# Binder side chains at the surface of a type 1 glutamine amidotransferase

The target was a type 1 glutamine amidotransferase from Acidithiobacillaceae.

Target sequence: MATILVLQHHPDEGLGSLAPLLASLGYATDLRALERGDRVPSSLASYVALIVMGGPMSVHDEAEYPWLRAEKALIRSAAAEQFPILGHCLGAQLISVALGGSVERSPSGQELGWWPVRLSKAGHALWPELPAEFPLFHWHGEHCATLPPDAQVLAYNAATQVQAFALGDRILALQAHPEVTAAQVRRWVDSNSAGPAEEGRYLQTAAEMLADLDAKAARLAATAAALYRPWLAQIKRLG

Starting minibinder sequence: MSILEILQQKFPNSQEILAFVLRQRDRFEEFMDENPGENGPEIRKAFRKFFEELLLSVIELQIEEQEEQQ

Co-folded model of the target and the binder:
């Protein structure tokens, strides 16, 4: 049984729609809830891929969350071995920082809600069946300001210049949240129901985020499956 | 000559163009916040669209520059 290591930073930021997709392909998952004290493994020898989820932390919060240091070290080790790595939101930022990029506050403020992303030329080549522009769900206030050497930008929008990037064929990083289900979106919006305290130009209201949620989440799940497919193909025996 | 082409003549790279455009957008938004008028919503909408289109063009240039250096 091929096992994928999953690093989680918040109980509401799990695999979402990626979980049933991985199960349908025969992968087991070893989920490490770092926010609850699970440890970052020191070796990837028992695993076929690494998935790093989102979370409320910043990549800069190593003093408060020392396990961020261990995550960055694991990512560096994985990259040096050409190990498949997939990152979401904070996870994408951790990949960038670990491998030589930088993360800063977003120049347009928080990006919250359903906003389109555009595919670059490299993004279109990787995902030729996706439209040139499509919505994803966003929930972030920091962004990859610079990327590691040789990274390819796959998607962008006016709010966030790097919405997705790749390093070679085996590292894929997604700033947005293609994985979220309707239930997750509802929980995220409800936990922030006192209103946004942050500034930004790309802030949807709770009502806007929840409008037609089941239909939006279903479309997102289909888009997410397409986004993950080339990366999943790079995992042993499936690649 | 497009606005992007003019900016390319005045700045050495796309990163400086991006910083400049973001600064101009922020200054415009501050001006509109301090100077609300009857046509304010229409004016704000038109300039937001202009800045978004310009920002997308600058970001596309930046991606092209990175691809050429690889």
């Amino acid at each position: 049984m091929a096992t994928i290591l999953v690093l989680q930073h918040h109980p509401d930021e799990g695999l979402g729609s990626l979980a049933p997709l991985l199960a349908s392909l025969g992968y087991a998952t070893d989920l490490r809830a770092l926010e609850r004290g699970d440890r970052v493994p020191s070796s990837l020898a028992s695993y076929v891929a690494l998935i790093v989820m989102g979370g409320p932390m910043s990549v800069h919060d190593e003093a408060e969350y020392p396990w961020l240091r261990a995550e960055k070290a694991l990512i560096r080790s994985a990259a040096a071995e050409q190990f498949p790595i997939l990152g979401h939101c904070l996870g994408a930022q951790l990949i960038s920082v670990a491998l030589g990029g930088s993360v800063e506050r977003s120049p347009s403020g928080q990006e919250l809600g359903w906003w389109p992303v555009r595919l670059s030329k490299a993004g279109h080549a990787l995902w030729p069946e996706l439209p040139a522009e499509f919505p994803l769900f966003h929930w972030h206030g920091e962004h990859c300001a610079t990327l590691p050497p040789d990274a390819q930008v796959l998607a962008y929008n006016a709010a966030t210049q790097v919405q997705a990037f790749a390093l070679g064929d085996r590292i894929l990083a997604l700033q947005a949240h293609p994985e979220v289900t309707a239930a997750q979106v509802r929980r995220w919006v409800d936990s922030n129901s006192a209103g946004p305290a942050e500034e930004g130009r790309y802030l949807q209201t709770a009502a806007e985020m929840l409008a037609d949620l089941d239909a939006k989440a279903a479309r997102l799940a289909a888009t997410a499956a397409a986004l993950y497919r080339p990366w999943l193909a790079q995992i042993k025996r499936l690649g | 000559m497009s606005i992007l082409e003019i900016l390319q003549q005045k700045f050495p790279n796309s990163q400086e163009i991006l910083a400049f455009v973001l600064r101009q957008r922020d200054r415009f938004e501050e001006f509109m916040d301090e100077n609300p008028g009857e046509n304010g919503p229409e004016i704000r909408k038109a300039f937001r669209k202009f800045f978004e289109e310009l920002l997308l063009s600058v970001i596309e240039l930046q991606i092209e520059e990175q691809e050429e250096q690889q």

All structures and binding outcomes described here were computed, and none was measured.

## The third helix and the surface around target Tyr156

The first round, E52I+L55V, resulted in poorer predicted binding than the starting design. On the binder's third helix, Glu52 had lain against target Ala158 and hydrogen-bonded to target Tyr202. Isoleucine kept only the Ala158 contact, while Val55 met that alanine more fully than Leu55 had. The lost hydrogen bond was a plausible cause, although the swaps were not separated.

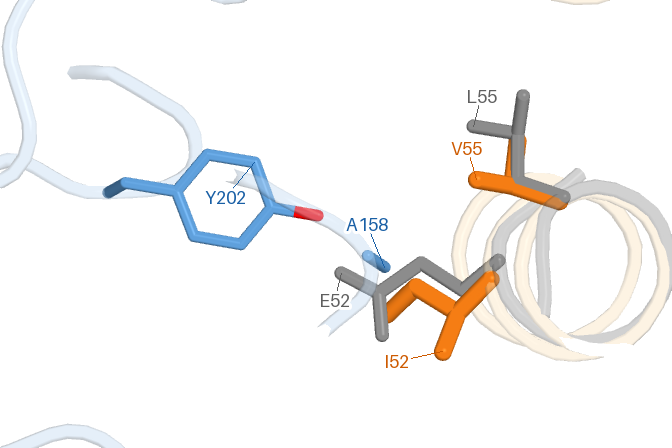
E52I+L55V beside target Ala158 and Tyr202, with old side chains in gray, new ones in orange and target residues in blue. Here and below, any dashes link polar atoms that lie close in one sampled model; some don't hold up in repeat predictions, and the text doesn't count them.

The next round examined Q62K, which was predicted to enhance binding greatly. Binder Gln62 had only grazed target Gln161, whereas lysine formed a hydrogen bond with it, probably because the longer side chain brought a donor within reach of the amide. This design became the incumbent.

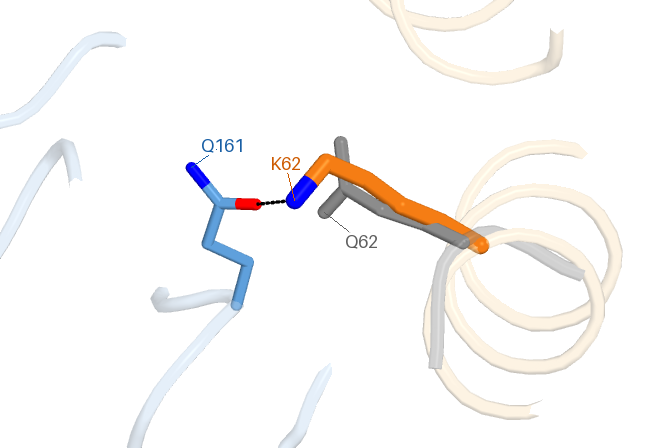
Q62K beside target Gln161.

The I59Q+E67Q form was expected to grip the target far less tightly than the incumbent. Binder Ile59 had rested against target Tyr156 and Gln161, while Glu67 had merely brushed target Ser120, Lys121 and Ala122. The variant could not be placed reliably, so its contacts were unknown. Loss of hydrophobic packing at position 59 seemed the likelier cause.

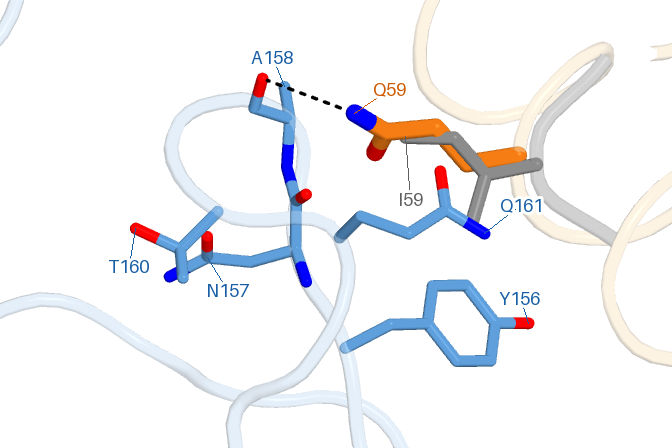
I59Q with target Tyr156, Asn157, Ala158, Thr160 and Gln161.

For L56E, the result was much poorer modelled binding. Binder Leu56 had nestled among target Arg118, Tyr156, Asn157 and Ala158. Glutamate retained Ala158 and formed a salt bridge with Arg118, but binder Glu60 lost its own bridge to that arginine and its hydrogen bond to Tyr156. Although binder Leu55 gained contact with Ala158, the new ion pair was apparently a poor substitute for broad nonpolar packing.

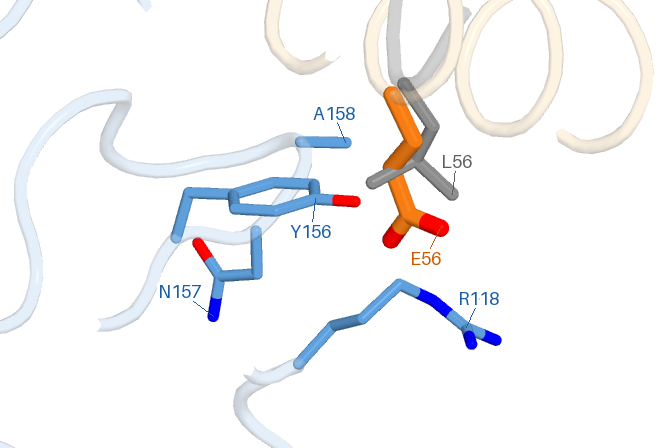
L56E with target Arg118, Tyr156, Asn157 and Ala158.

When E52A+E60Y was examined, the prediction was reduced binding. Binder Ala52 scarcely reached target Ala158, against which glutamate had packed. Tyr60 stayed against target Tyr156 but gave up the hydrogen bond to it and the salt bridge to target Arg118. Either swap could have been responsible, and a new contact between binder Arg48 and target Arg201 did not compensate.

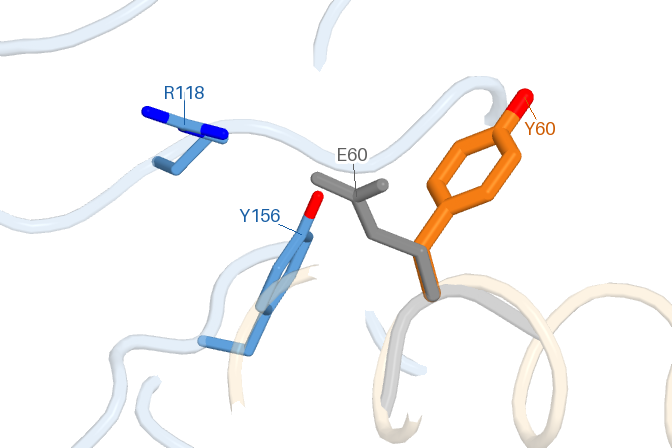
E60Y beside target Arg118 and Tyr156.

The E60A form was predicted to hold the target less tightly. Alanine still touched target Tyr156 but could neither hydrogen-bond to it nor pair with target Arg118, suggesting that a small nonpolar contact was insufficient here. The incumbent still carried Q62K alone.

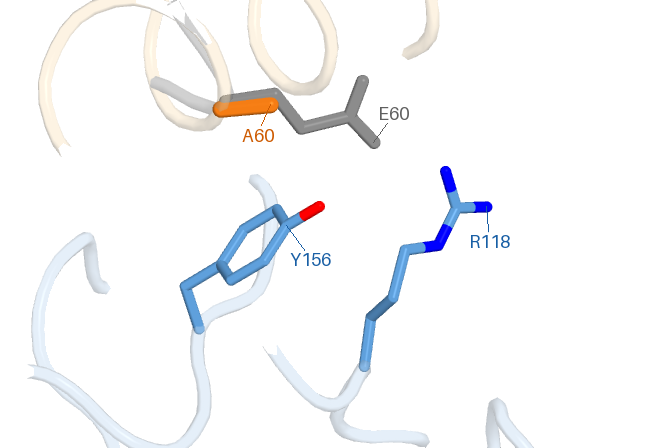
E60A beside target Arg118 and Tyr156.

## The target loops at Pro107 and Tyr202, and the binder's tail

The outcome of L22W+E52D was improved predicted binding. On the binder's second helix, Trp22 lay against target Pro107, as leucine had. Asp52 kept the contact with target Ala158 and added packing and a hydrogen bond to target Tyr202, a bond that Glu52 had made at the start but lacked in the incumbent. Binder Arg48 also met target Arg201. The shorter acid may have fitted better, or the indole may have covered the proline more fully. Both swaps joined Q62K in the new incumbent.

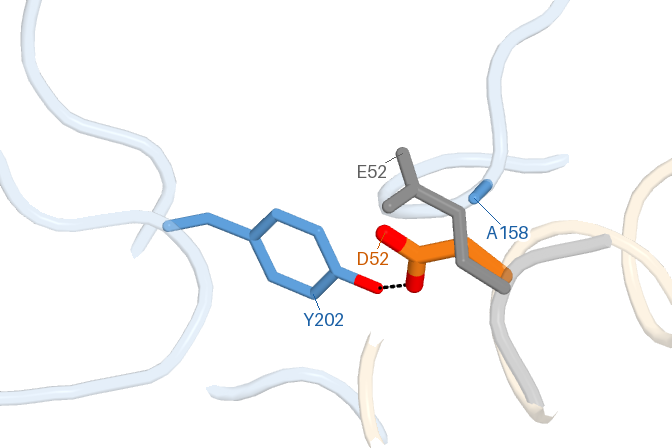
E52D beside target Ala158 and Tyr202.

The following round tested E60D+Q70R, which did essentially nothing to computed binding. Binder Asp60 preserved the packing and hydrogen bond with target Tyr156 but lost the bridge to target Arg118. At the binder's tail, Arg70 bonded to the backbone of target Asp150 and leaned on target Gln152, which glutamine had only skimmed. Binder Glu67 also bonded to Gln152. Gains and losses may have cancelled, and neither swap was retained.

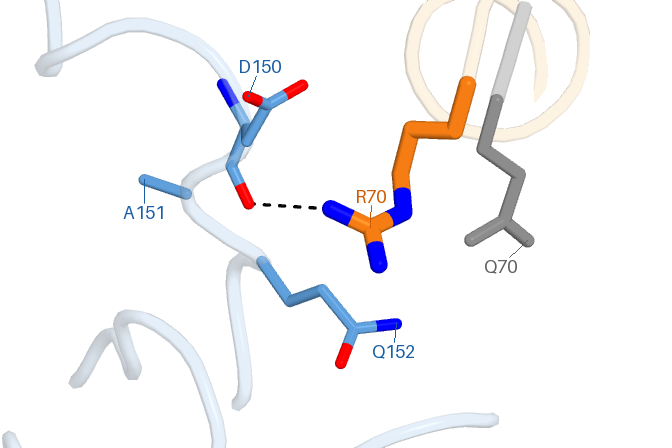
Q70R with target Asp150, Ala151 and Gln152.

The R25H form had a weaker predicted grip. From the binder's second helix, Arg25 had hydrogen-bonded to target Ser108, Tyr202 and the Pro107 backbone, despite lying against the like-charged target Arg201. Histidine kept only the Arg201 packing, presumably lacking the reach for those bonds and offering no polar interaction in their place. New contacts from binder Leu18 to target Gln161 and binder Trp22 to target Ser108 did not make up the difference.

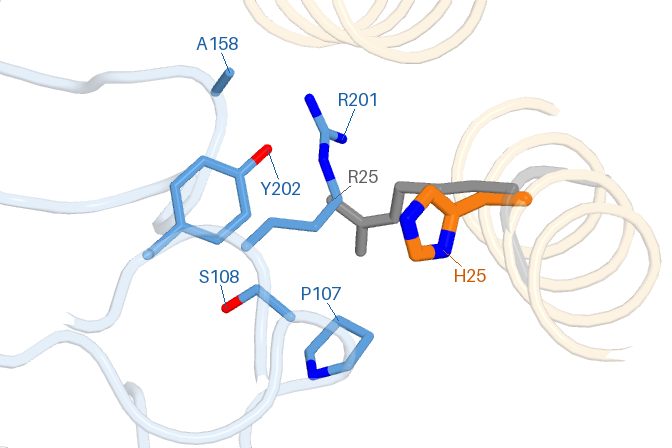
R25H with target Pro107, Ser108, Ala158, Arg201 and Tyr202.

## The patch from target Val153 to Ala158

With I59S+I63V, predicted binding was far poorer. Binder Ser59 still touched target Tyr156 and bonded to the backbone of target Asn157, but lost isoleucine's contact with target Gln161. Val63 retained target Val153 and Tyr156 while losing Ser120. Elsewhere, binder Leu18 met Gln161, and binder Arg25 let go of target Pro107 and Ser108. Shrinking two neighbouring hydrophobic side chains probably loosened the seating of the helix, though their separate effects were unresolved.

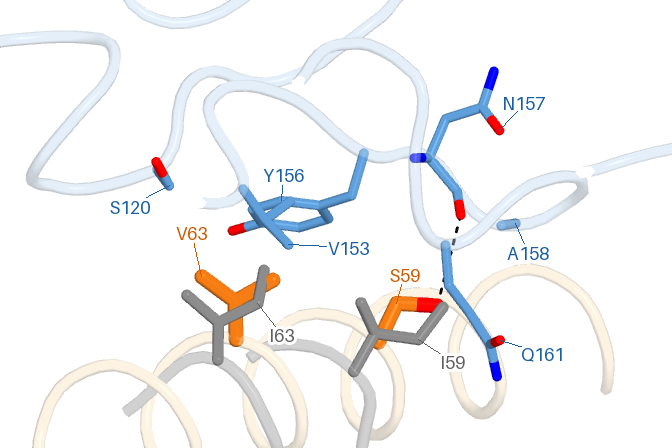
I59S+I63V with target Ser120, Val153, Tyr156, Asn157, Ala158 and Gln161.

Examination of L56I indicated little change in modelled binding. Isoleucine covered target Arg118, Tyr156, Asn157 and Ala158, just as leucine had. Set beside L56E, this suggested that hydrophobic bulk mattered more than branching. Leu56 stayed in the incumbent.

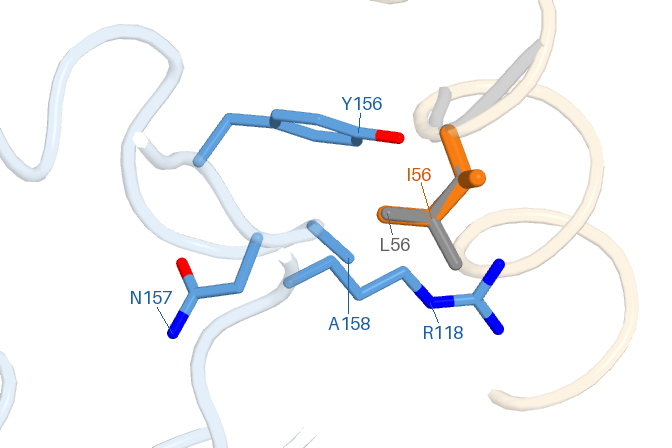
L56I with target Arg118, Tyr156, Asn157 and Ala158.

The D52Y form was computed to grip far less tightly. Tyrosine remained against target Ala158 but lost both the packing and the hydrogen bond with target Tyr202, and binder Leu56 parted from target Arg118. The ring was probably too bulky for a site that suited a short carboxylate.

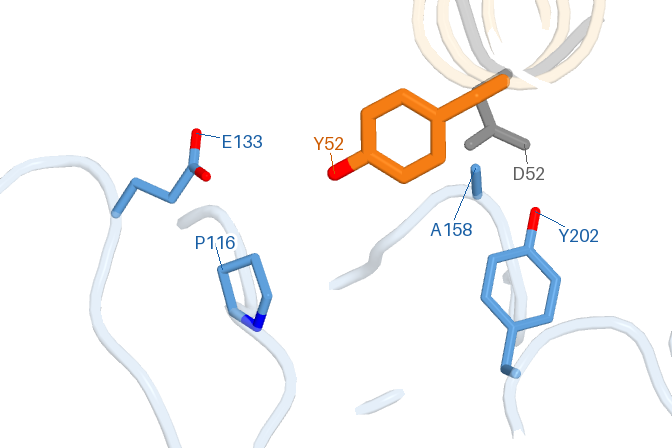
D52Y with target Pro116, Glu133, Ala158 and Tyr202.

The result for D52R was poorer predicted binding. Arginine kept target Ala158 and found a salt bridge with target Glu133, but it left target Tyr202 and brought positive charge close to target Arg118. Binder Leu56 again lost its Arg118 contact. The new ion pair apparently did not repay these costs, and Asp52 was kept.

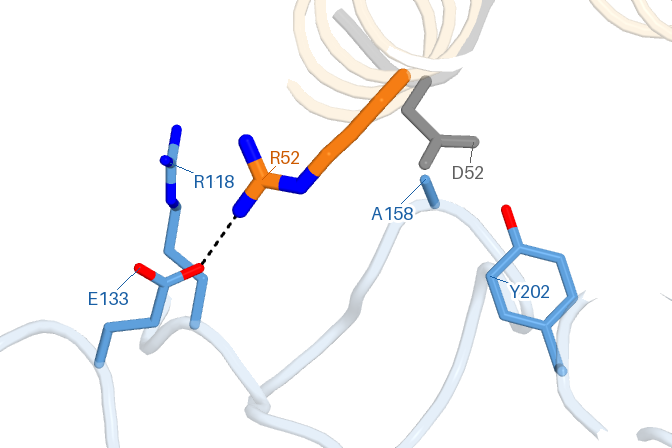
D52R with target Arg118, Glu133, Ala158 and Tyr202.

## The polar flanks at target Arg201, Arg118 and Gln161

The next round considered R48K, for which the prediction was essentially unchanged binding. On the binder's third helix, lysine maintained arginine's contact with target Arg201 and added one with target Tyr202. Either long, basic side chain seemed to serve, and the incumbent retained Arg48.

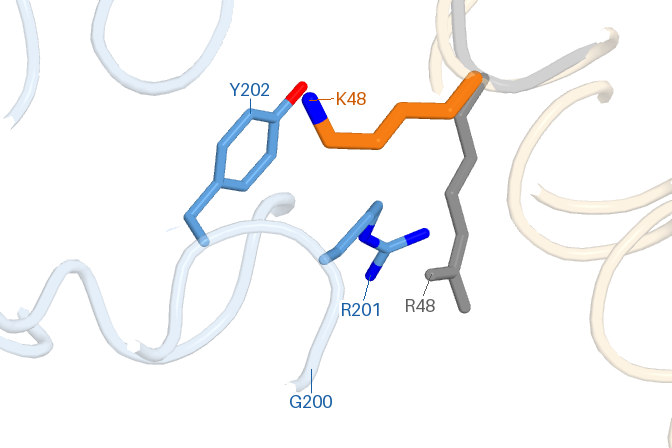
R48K with target Gly200, Arg201 and Tyr202.

The E60R form was expected to grip about as tightly as the incumbent. Arginine lay against target Tyr156 without glutamate's hydrogen bond or its bridge to target Arg118, and binder Ile63 lost contact with target Ser120. The missing bonds alone therefore could not readily explain the earlier E60A result. A polar side chain larger than alanine may have been enough, but the contacts did not settle the matter. Glu60 remained.

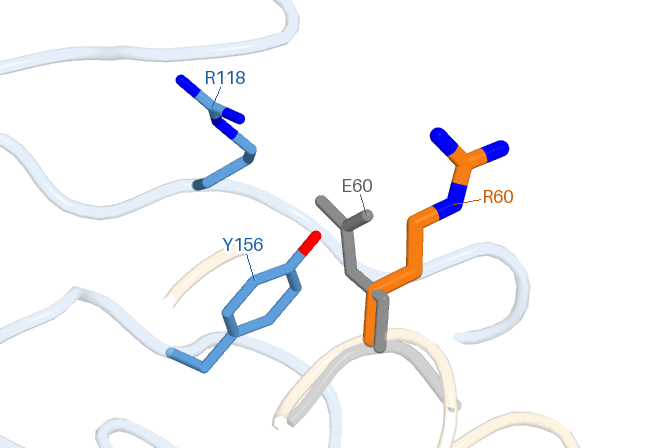
E60R beside target Arg118 and Tyr156.

For L18F, the outcome was much poorer computed binding. On the binder's second helix, Leu18 had hardly reached target Gln161, whereas phenylalanine pressed against it. Binder Trp22 gained contact with target Ser108, while binder Arg25 lost its hold on Ser108 and the target's Pro107 backbone. The larger ring may have shifted the helix against this loop.

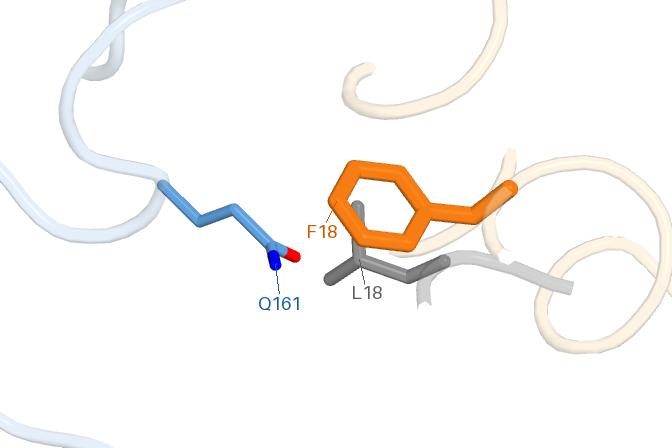
L18F beside target Gln161.

When R25D+Q70S was tested, predicted binding was about the same. Binder Asp25 exchanged arginine's hydrogen bonds for a salt bridge with target Arg201, turning a likely repulsion into an attraction. Binder Arg48 packed against and bonded to target Tyr202, and binder Trp22 met target Ser108. Ser70 made no lasting contact where glutamine had brushed target Gln152. The new interactions may have supplied compensation that His25 lacked, although R25D was not tested alone. The incumbent was unchanged.

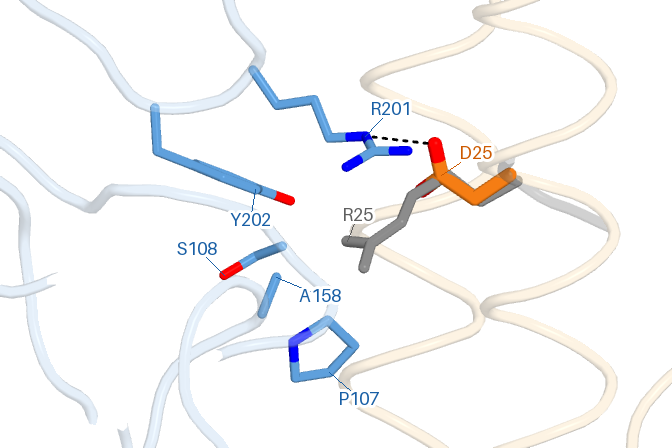
R25D with target Pro107, Ser108, Ala158, Arg201 and Tyr202.

## The interface as a whole

The best design carried L22W+E52D+Q62K. It was predicted to bind far better than the starting design, and its interface was modelled with confidence.

Final binder sequence: MSILEILQQKFPNSQEILAFVWRQRDRFEEFMDENPGENGPEIRKAFRKFFDELLLSVIELKIEEQEEQQ

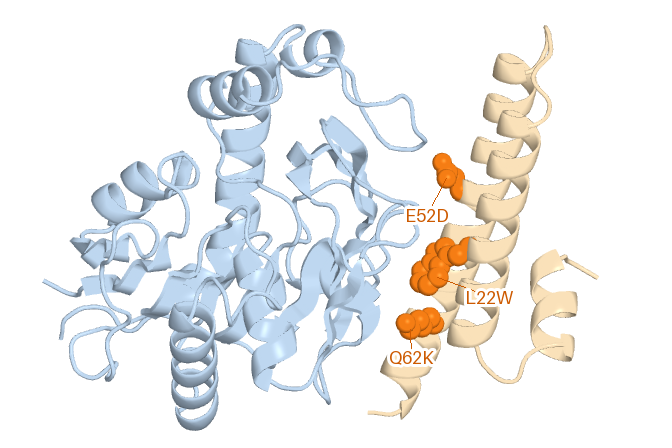
The final complex, with the target in pale blue, the binder in pale orange and the side chains that differ from the start as orange spheres.

The predictions favored a hydrophobic stripe of binder Leu56, Ile59 and Ile63 across target Tyr156, with isoleucine equally acceptable at 56. Beside it, they favored lysine at 62 to bond with target Gln161, the only gain traced to a single swap. They also favored a short acid at 52 facing target Tyr202, together with tryptophan at 22 over target Pro107.

Other binder positions allowed more latitude. Position 25 did best with polar partners, whether through arginine's hydrogen bonds or, in a paired swap, aspartate's bridge to target Arg201. Position 48 accepted arginine or lysine, and position 60 tolerated either charge but fared worse with alanine. The predictions disfavored an acid at 56, large side chains at 52, histidine at 25, phenylalanine at 18 and both pairs of swaps that made 59 polar. Added contacts generally brought no predicted benefit when they displaced existing packing or hydrogen bonds.